Student: The target is an acyl-CoA thioester hydrolase from Bacteroidota: MTNSSNSAKFSHTIQVQAEDIDLLGHVNNVVYLRWVQEVATAHWHYAATENLKKLYLWVVLRHEIDYLRPAFLTDQIQGFTWVGEHQGAKFDRFVTLYRAGSEQLLASAKTTWCLLDATTLRPKRIDQDILAIL

The starting nanobody, numbered sequentially, is: DVQLQASGGGSVQAGGSLRLSCVASQNVSRFFLTGWYRQVPGSQRERVALIFGDNIYYAGSVEGRFTISRDNAKNSIYLQMNNLKPEDSAVYYCRADRRREYWGQGTQVTVSS

The predicted pose of the binder on its target:
Amino acid sequence: MTNSSNSAKFSHTIQVQAEDIDLLGHVNNVVYLRWVQEVATAHWHYAATENLKKLYLWVVLRHEIDYLRPAFLTDQIQGFTWVGEHQGAKFDRFVTLYRAGSEQLLASAKTTWCLLDATTLRPKRIDQDILAIL
Amino acid sequence: DVQLQASGGGSVQAGGSLRLSCVASQNVSRFFLTGWYRQVPGSQRERVALIFGDNIYYAGSVEGRFTISRDNAKNSIYLQMNNLKPEDSAVYYCRADRRREYWGQGTQVTVSS
């Protein structure tokens, strides 16, 4: 039995806020997308050194999200994230959002991120300095 | 896609033991959630034992008697069930999550008194 994988085990907890609830009594779908980005951003801020954060920026090119179950004001959300394939300046990232305490999957997303040089704002090829920490 | 094949069920008398196995088509270290659920006809599927992130969960009714484990070399998830009771009789399903919830086909456990 092993538990020593270097795959991303990053998780991030989000509290549902009253303003997240729509007129139907559940969390608005646009809020799920905000949570997806919050989880991804939290992982970058956790994993990257201060120097890497100064050198690089990430911008989103595409989100693909499946809305699987509703979320409610009483829920606490637990997000998990990991990276997939990269090509050139692009990196795929996955986020799953769960209802805490119940292990029910609420949403699953794939986001295509593009790495930019923070000074020139031009796309920057994904290299080992990024691969080593994600 | 991920495929999960559950096995190890059978009939046993109360007090006996069984070990359930679930073989995944991918390395089990890639899943943030792996575990076992069970279902009695007419009821909803209930969680039995789970590894979820850094945490392990056991249902109160099985704590101390069941042990979940993983073997990455064999791409397998196990449920060791000791001191079985008639109320443990059910179809047991393994689960693993990556981008989706994936479920095994189930394996029947029958405990006679």
């Amino acid at each position: 039995m092993t538990n020593s994988s270097n795959s991303a085990k990053f998780s991030h907890t989000i509290q549902v806020q009253a303003e997240d609830i729509d007129l139907l009594g559940h969390v608005n779908n646009v809020v799920y997308l905000r949570w997806v980005q919050e989880v991804a951003t939290a992982h970058w801020h956790y994993a990257a050194t201060e120097n890497l954060k100064k050198l690089y920026l990430w911008v989103v090119l595409r989100h693909e999200i499946d809305y699987l179950r509703p979320a409610f004001l009483t829920d606490q959300i637990q997000g998990f994230t990991w990276v997939g394939e990269h090509q050139g300046a692009k990196f795929d990232r996955f986020v799953t959002l769960y209802r805490a305490g119940s292990e029910q999957l609420l949403a699953s997303a794939k986001t295509t991120w593009c790495l930019l040089d923070a000074t020139t704002l031009r796309p920057k090829r994904i290299d080992q300095d990024i691969l080593a920490i994600l | 896609d991920v495929q999960l094949q559950a096995s190890g069920g059978g009939s046993v008398q109360a007090g006996g033991s069984l070990r359930l196995s679930c073989v995944a088509s991918q390395n089990v270290s890639r899943f943030f959630l792996t575990g076992w659920y069970r279902q009695v006809p007419g009821s909803q599927r209930e969680r039995v034992a789970l590894i979820f992130g850094d945490n392990i969960y056991y249902a109160g009714s099985v704590e101390g008697r069941f042990t979940i484990s993983r073997d990455n070399a064999k791409n397998s998830i196990y449920l060791q069930m000791n001191n079985l009771k008639p109320e443990d009789s059910a179809v047991y399903y393994c689960r693993a999550d990556r981008r989706r919830e994936y479920w095994g086909q189930g394996t029947q456990v029958t405990v006679s008194s």

Tutor: All structures and binding outcomes here are computed predictions, not experimental measurements.

Student: What does Asp97Leu do in the nanobody's CDR3?

Tutor: This mutant is expected to be a much weaker binder. Asp97 lies against target Tyr98 and hydrogen-bonds to it. Leucine cannot make that bond, and no reliable pose emerges.

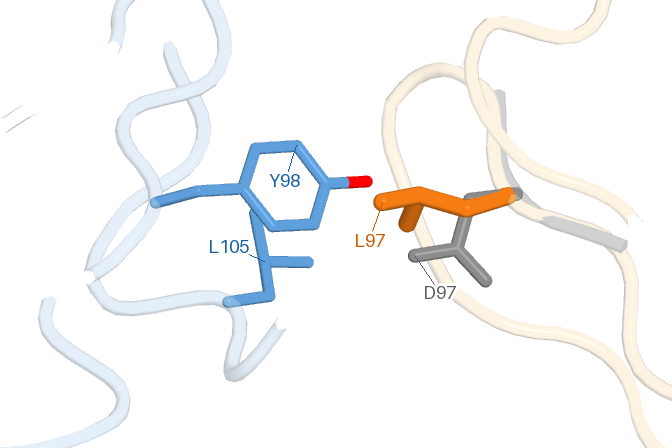
Asp97Leu overlaid on the parent's pose near target Tyr98 and Leu105, with the old side chain gray, the new orange and target residues blue. Dashes in these pictures mark polar contacts in a single prediction; some don't hold up in repeat predictions, and the text doesn't count them.

Student: And Arg99Tyr, in the same loop?

Tutor: Much weaker binding is predicted. Arg99 rests on target Trp82 and Phe94, while its backbone hydrogen-bonds to Ser108. The mutant has no dependable placement, so perhaps a rigid ring cannot follow arginine's flexible path.

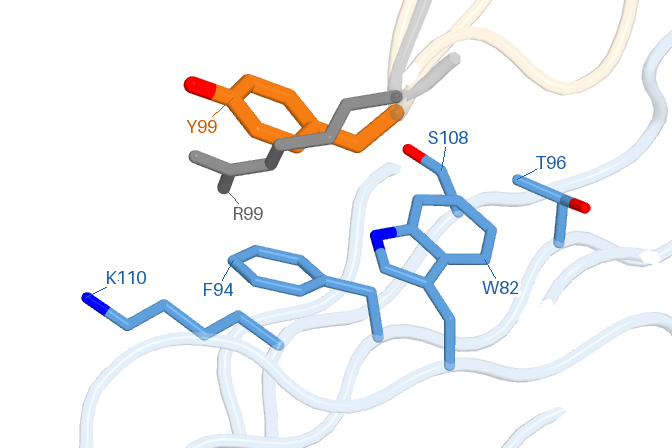
Arg99Tyr beside target Trp82, Phe94 and Ser108.

Student: What about Arg95Asn, at the base of CDR3?

Tutor: Expect a far weaker binder. Arg95 hydrogen-bonds to the backbone of target Glu103. Asparagine is probably too short to reach, and the pose becomes uncertain.

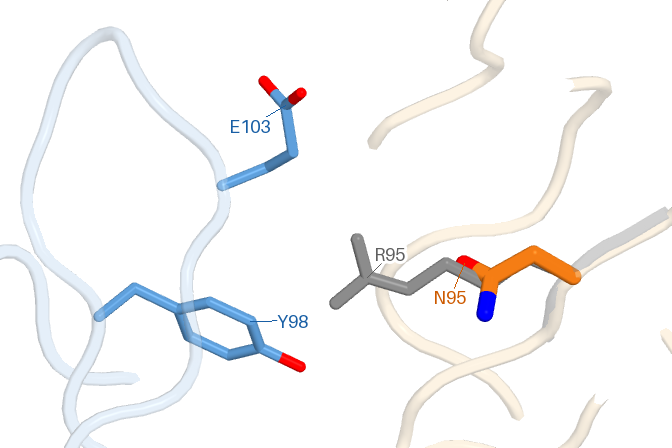
Arg95Asn overlaid on the parent's pose near target Tyr98 and Glu103.

Student: How does Tyr57Lys fare in CDR2?

Tutor: It is expected to be a stronger binder, and becomes the parent. Tyr57 has no consistent target contact, whereas lysine forms a salt bridge with target Glu103 and the pose shifts. That acid already pairs with framework Arg47, and seems to welcome more positive charge.

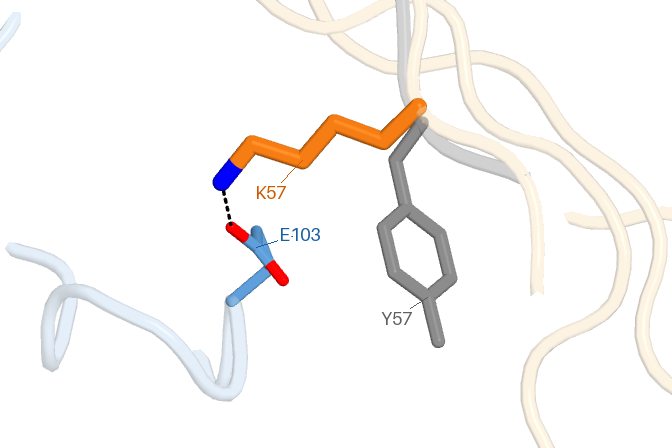
Tyr57Lys beside target Glu103.

Student: What comes of Arg30Ser/Arg98Lys/Arg99Tyr/Glu101Ile?

Tutor: The prediction is a much weaker binder, with no trustworthy pose. In the parent, CDR1's Arg30 makes no lasting contact, Arg98 leans on target Trp82, and Glu101 pairs with target Arg69. Arg99Tyr was damaging alone and may suffice here, but the mutations cannot be separated.

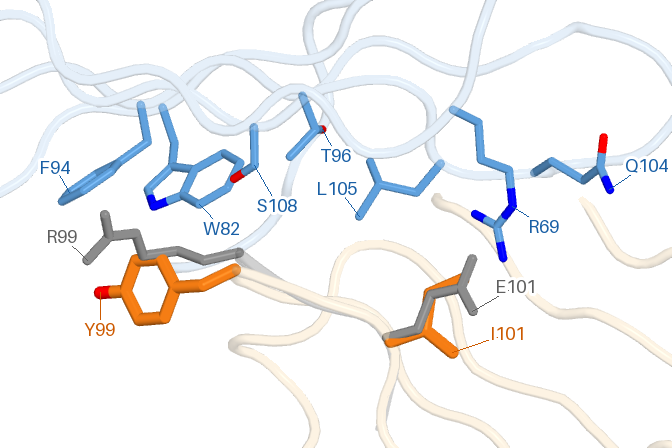
Arg99Tyr and Glu101Ile overlaid on the parent's pose near target Arg69, Trp82, Phe94 and Leu105.

Student: And Ser29Asn/Arg30Ser/Arg98Lys/Arg99Ile?

Tutor: This one is expected to bind more weakly. Asn29 only grazes the target, and Ser30 gains a backbone hydrogen bond to target Lys9. Lys98 merely brushes target Trp82. Ile99 packs against Phe94 and Ser108 but loses the Trp82 contact and the backbone bond, while the nanobody's Asp97 stops packing against target Tyr98. A looser CDR3 plausibly outweighs the gain.

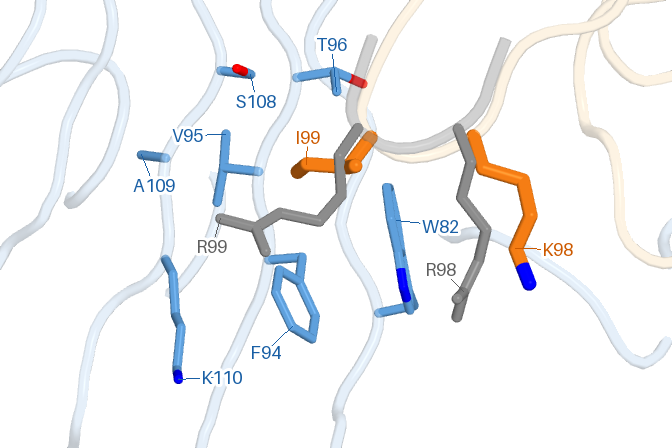
Arg99Ile and Arg98Lys near target Trp82, Phe94 and Ser108.

Student: What happens with Phe52Asn in CDR2?

Tutor: Predicted binding falls sharply. Phe52 nestles against target Phe80, Tyr98 and Glu103. Small, polar asparagine presumably cannot cover that largely aromatic patch, and the nanobody finds no convincing position.

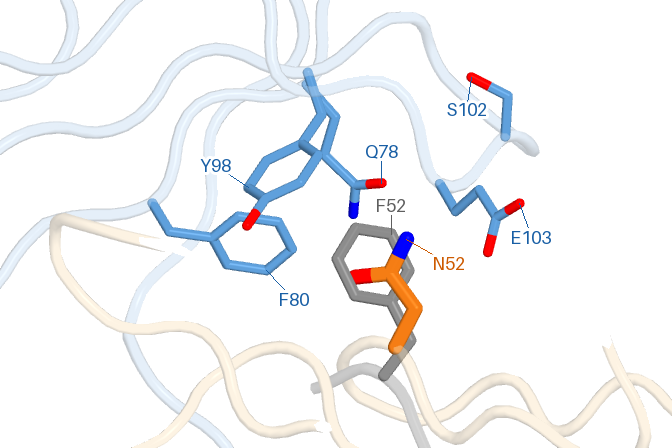
Phe52Asn beside target Phe80, Tyr98 and Glu103.

Student: What about Glu101Ile by itself?

Tutor: It too is expected to be a much weaker binder. Glu101 forms a salt bridge with target Arg69, packs against Leu105 and hydrogen-bonds to that leucine's backbone. Isoleucine offers neither charge nor a polar tip, which likely explains the unresolved pose.

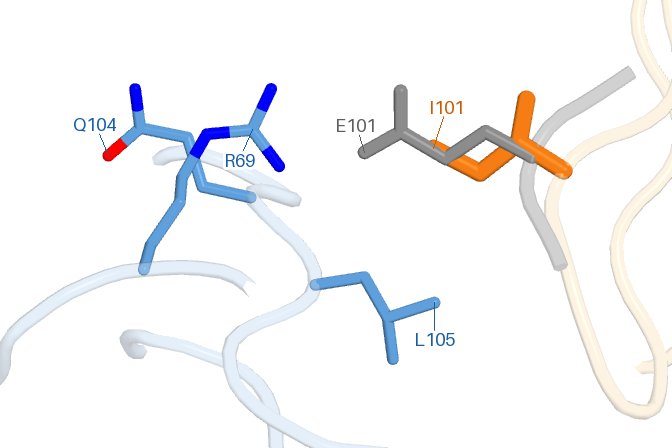
Glu101Ile near target Arg69, Gln104 and Leu105.

Student: How about Ser29Asp/Arg30Ser/Arg98Glu/Arg100Tyr?

Tutor: A stronger binder is predicted, so this is the new parent. Arg100, which paired with target Asp66 in the starting design, only skims Leu105 in the Lys57 parent. Tyr100 hydrogen-bonds to Asp66 and packs against it and Ser108. Asp29, Ser30 and Glu98 touch the target lightly, with Glu98 less snug against Trp82 than arginine. The tyrosine is a plausible contributor, but is not isolated.

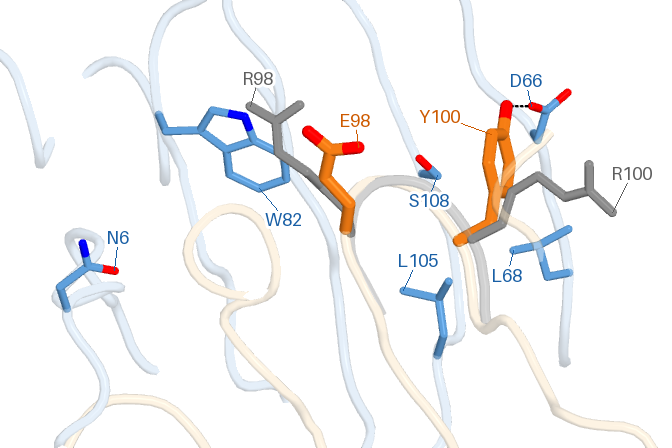
Arg100Tyr and Arg98Glu near target Asp66, Trp82 and Ser108.

Student: What does Phe32Gln do in CDR1?

Tutor: It is expected to be a much stronger binder and takes over as parent. Phe32 packs against target Lys9, Phe80, Trp82 and Tyr98. Glutamine gives up Trp82, keeps the rest, and adds hydrogen bonds to Lys9, Thr96 and Tyr98. Its amide apparently satisfies polar groups that a phenyl ring can only cover.

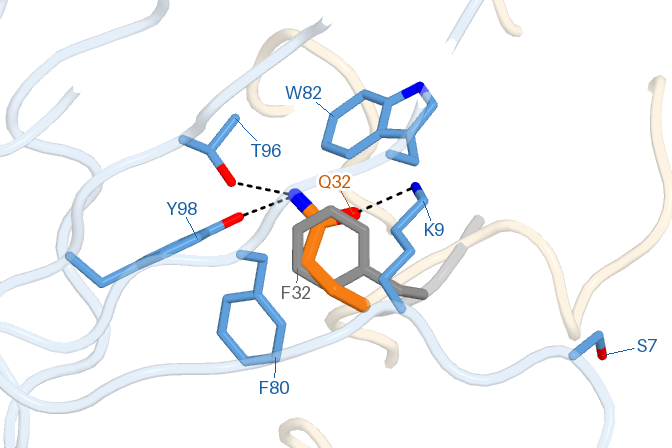
Phe32Gln among target Lys9, Phe80, Trp82, Thr96 and Tyr98.

Student: And Arg99Gly?

Tutor: That gives a far weaker predicted binder. The backbone bond to target Ser108 survives, but packing against Phe94 disappears. The nanobody's Gln32 also loses its bonds to target Thr96 and Tyr98. New packing, of Gln32 on target Trp82 and Tyr100 on target Leu68, does not appear to compensate. Arginine may help brace the neighboring interface.

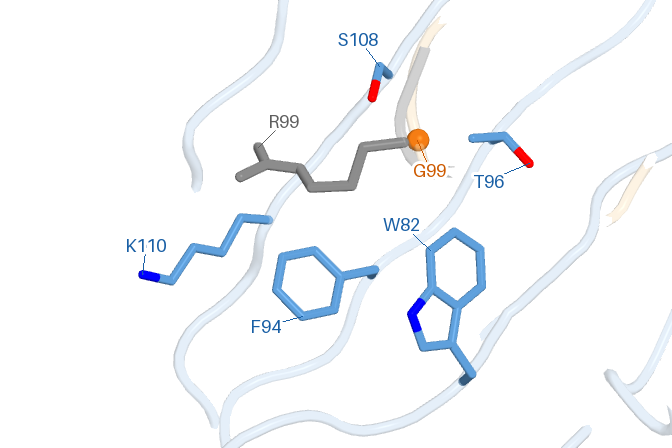
Arg99Gly near target Trp82, Phe94 and Ser108.

Student: What is the result of Glu101Arg?

Tutor: Binding is expected to be much weaker, and the pose is unreliable. Positive charge replaces the partner of target Arg69, so repulsion is plausible. Since neutral isoleucine also fares badly, losing the acid may be enough.

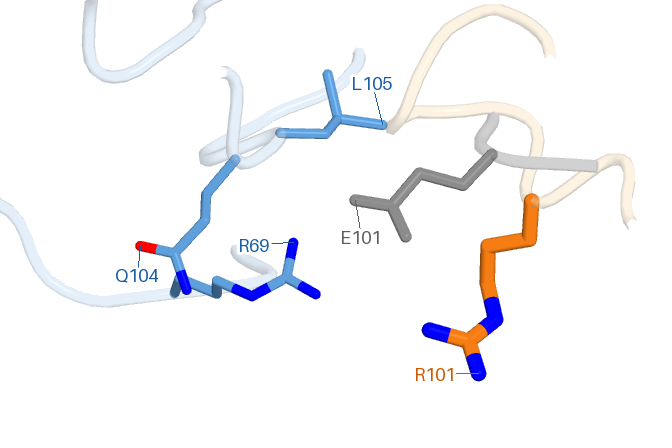
Glu101Arg overlaid on the parent's pose near target Arg69 and Leu105.

Student: What about Leu50Pro in CDR2?

Tutor: Predicted binding is about the same, and the parent keeps leucine. Leu50 lies against target Glu103, while proline makes no regular contact, suggesting that this packing adds little.

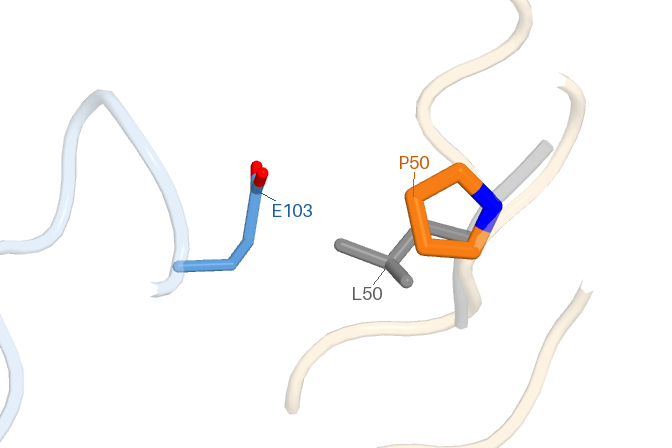
Leu50Pro beside target Glu103.

Student: How does Asp97Gln do?

Tutor: It is expected to be a far weaker binder. Glutamine packs against target Tyr98 and Leu105 but lacks aspartate's hydrogen bond to Tyr98. The nanobody's Tyr100 also loses its packing on target Ser108, and Glu101 its hold on Leu105. Together with the leucine mutant, this suggests the site needs a short, acidic hydrogen-bond acceptor.

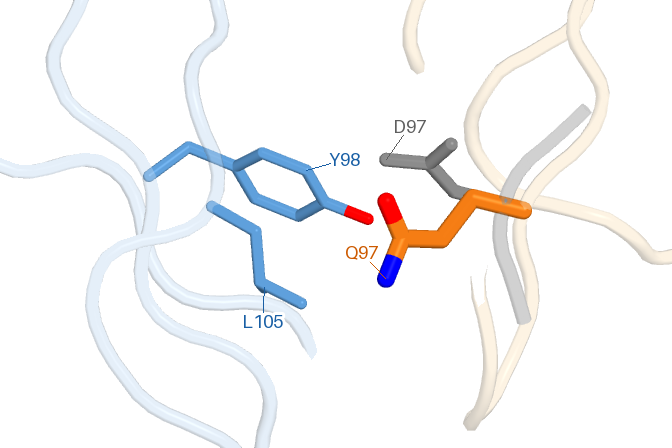
Asp97Gln near target Tyr98 and Leu105.

Student: And Ser30Arg/Gln32Phe/Asp54Ser/Tyr100Arg?

Tutor: A much weaker binder is predicted. Hydrogen bonds vanish at every mutated position: Ser30's backbone to target Lys9, Gln32 to Lys9, Thr96 and Tyr98, CDR2's Asp54 to Ser4, and Tyr100 to Asp66. Phe32 regains target Trp82, but the pose shifts and the nanobody's Arg47, Phe52 and Asp97 lose contacts. Undoing Phe32Gln probably matters, given its effect alone, though the others may contribute.

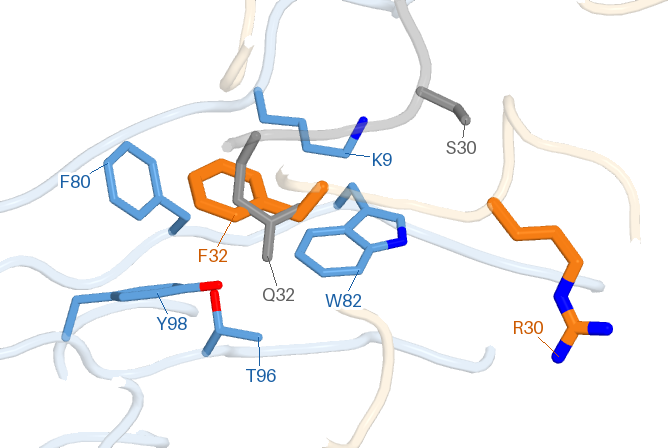
Gln32Phe and Ser30Arg near target Lys9, Phe80, Thr96 and Tyr98.

Student: Which design comes out best overall?

Tutor: The one carrying Ser29Asp/Arg30Ser/Phe32Gln/Tyr57Lys/Arg98Glu/Arg100Tyr, expected to be a much stronger binder than the start, with a confidently modelled interface: DVQLQASGGGSVQAGGSLRLSCVASQNVDSFQLTGWYRQVPGSQRERVALIFGDNIKYAGSVEGRFTISRDNAKNSIYLQMNNLKPEDSAVYYCRADERYEYWGQGTQVTVSS

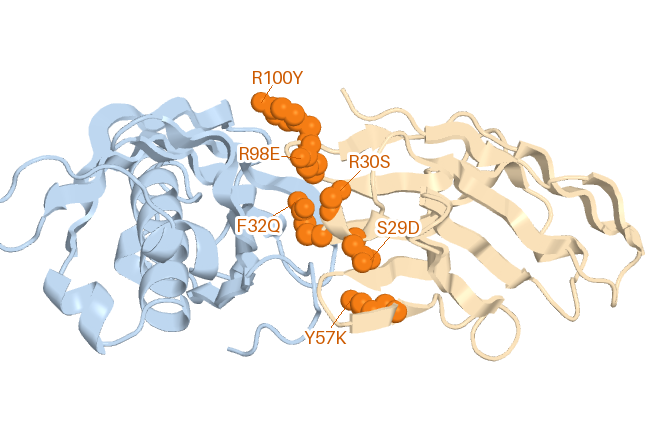
The final complex, with the target pale blue, the nanobody pale orange and side chains differing from the start as orange spheres.

Student: So what does this target want from a binder?

Tutor: Around target Phe80 and Tyr98, the predictions favor both packing and hydrogen bonds: an amide at nanobody position 32, an aromatic ring at 52 and a short acid at 97. Around target Glu103 they favor long, basic side chains, with Arg47 and Lys57 meeting its charge and Arg95 its backbone.

Further along CDR3, they favor Arg99 lying against target Phe94 and Glu101 pairing with target Arg69. Tyr100 appears to suit target Asp66, though that evidence comes only from combined mutations. Position 50 looks more tolerant.

They argue against replacing the acids at 97 and 101, shortening Arg95, removing the ring at 52, or putting tyrosine or glycine at 99.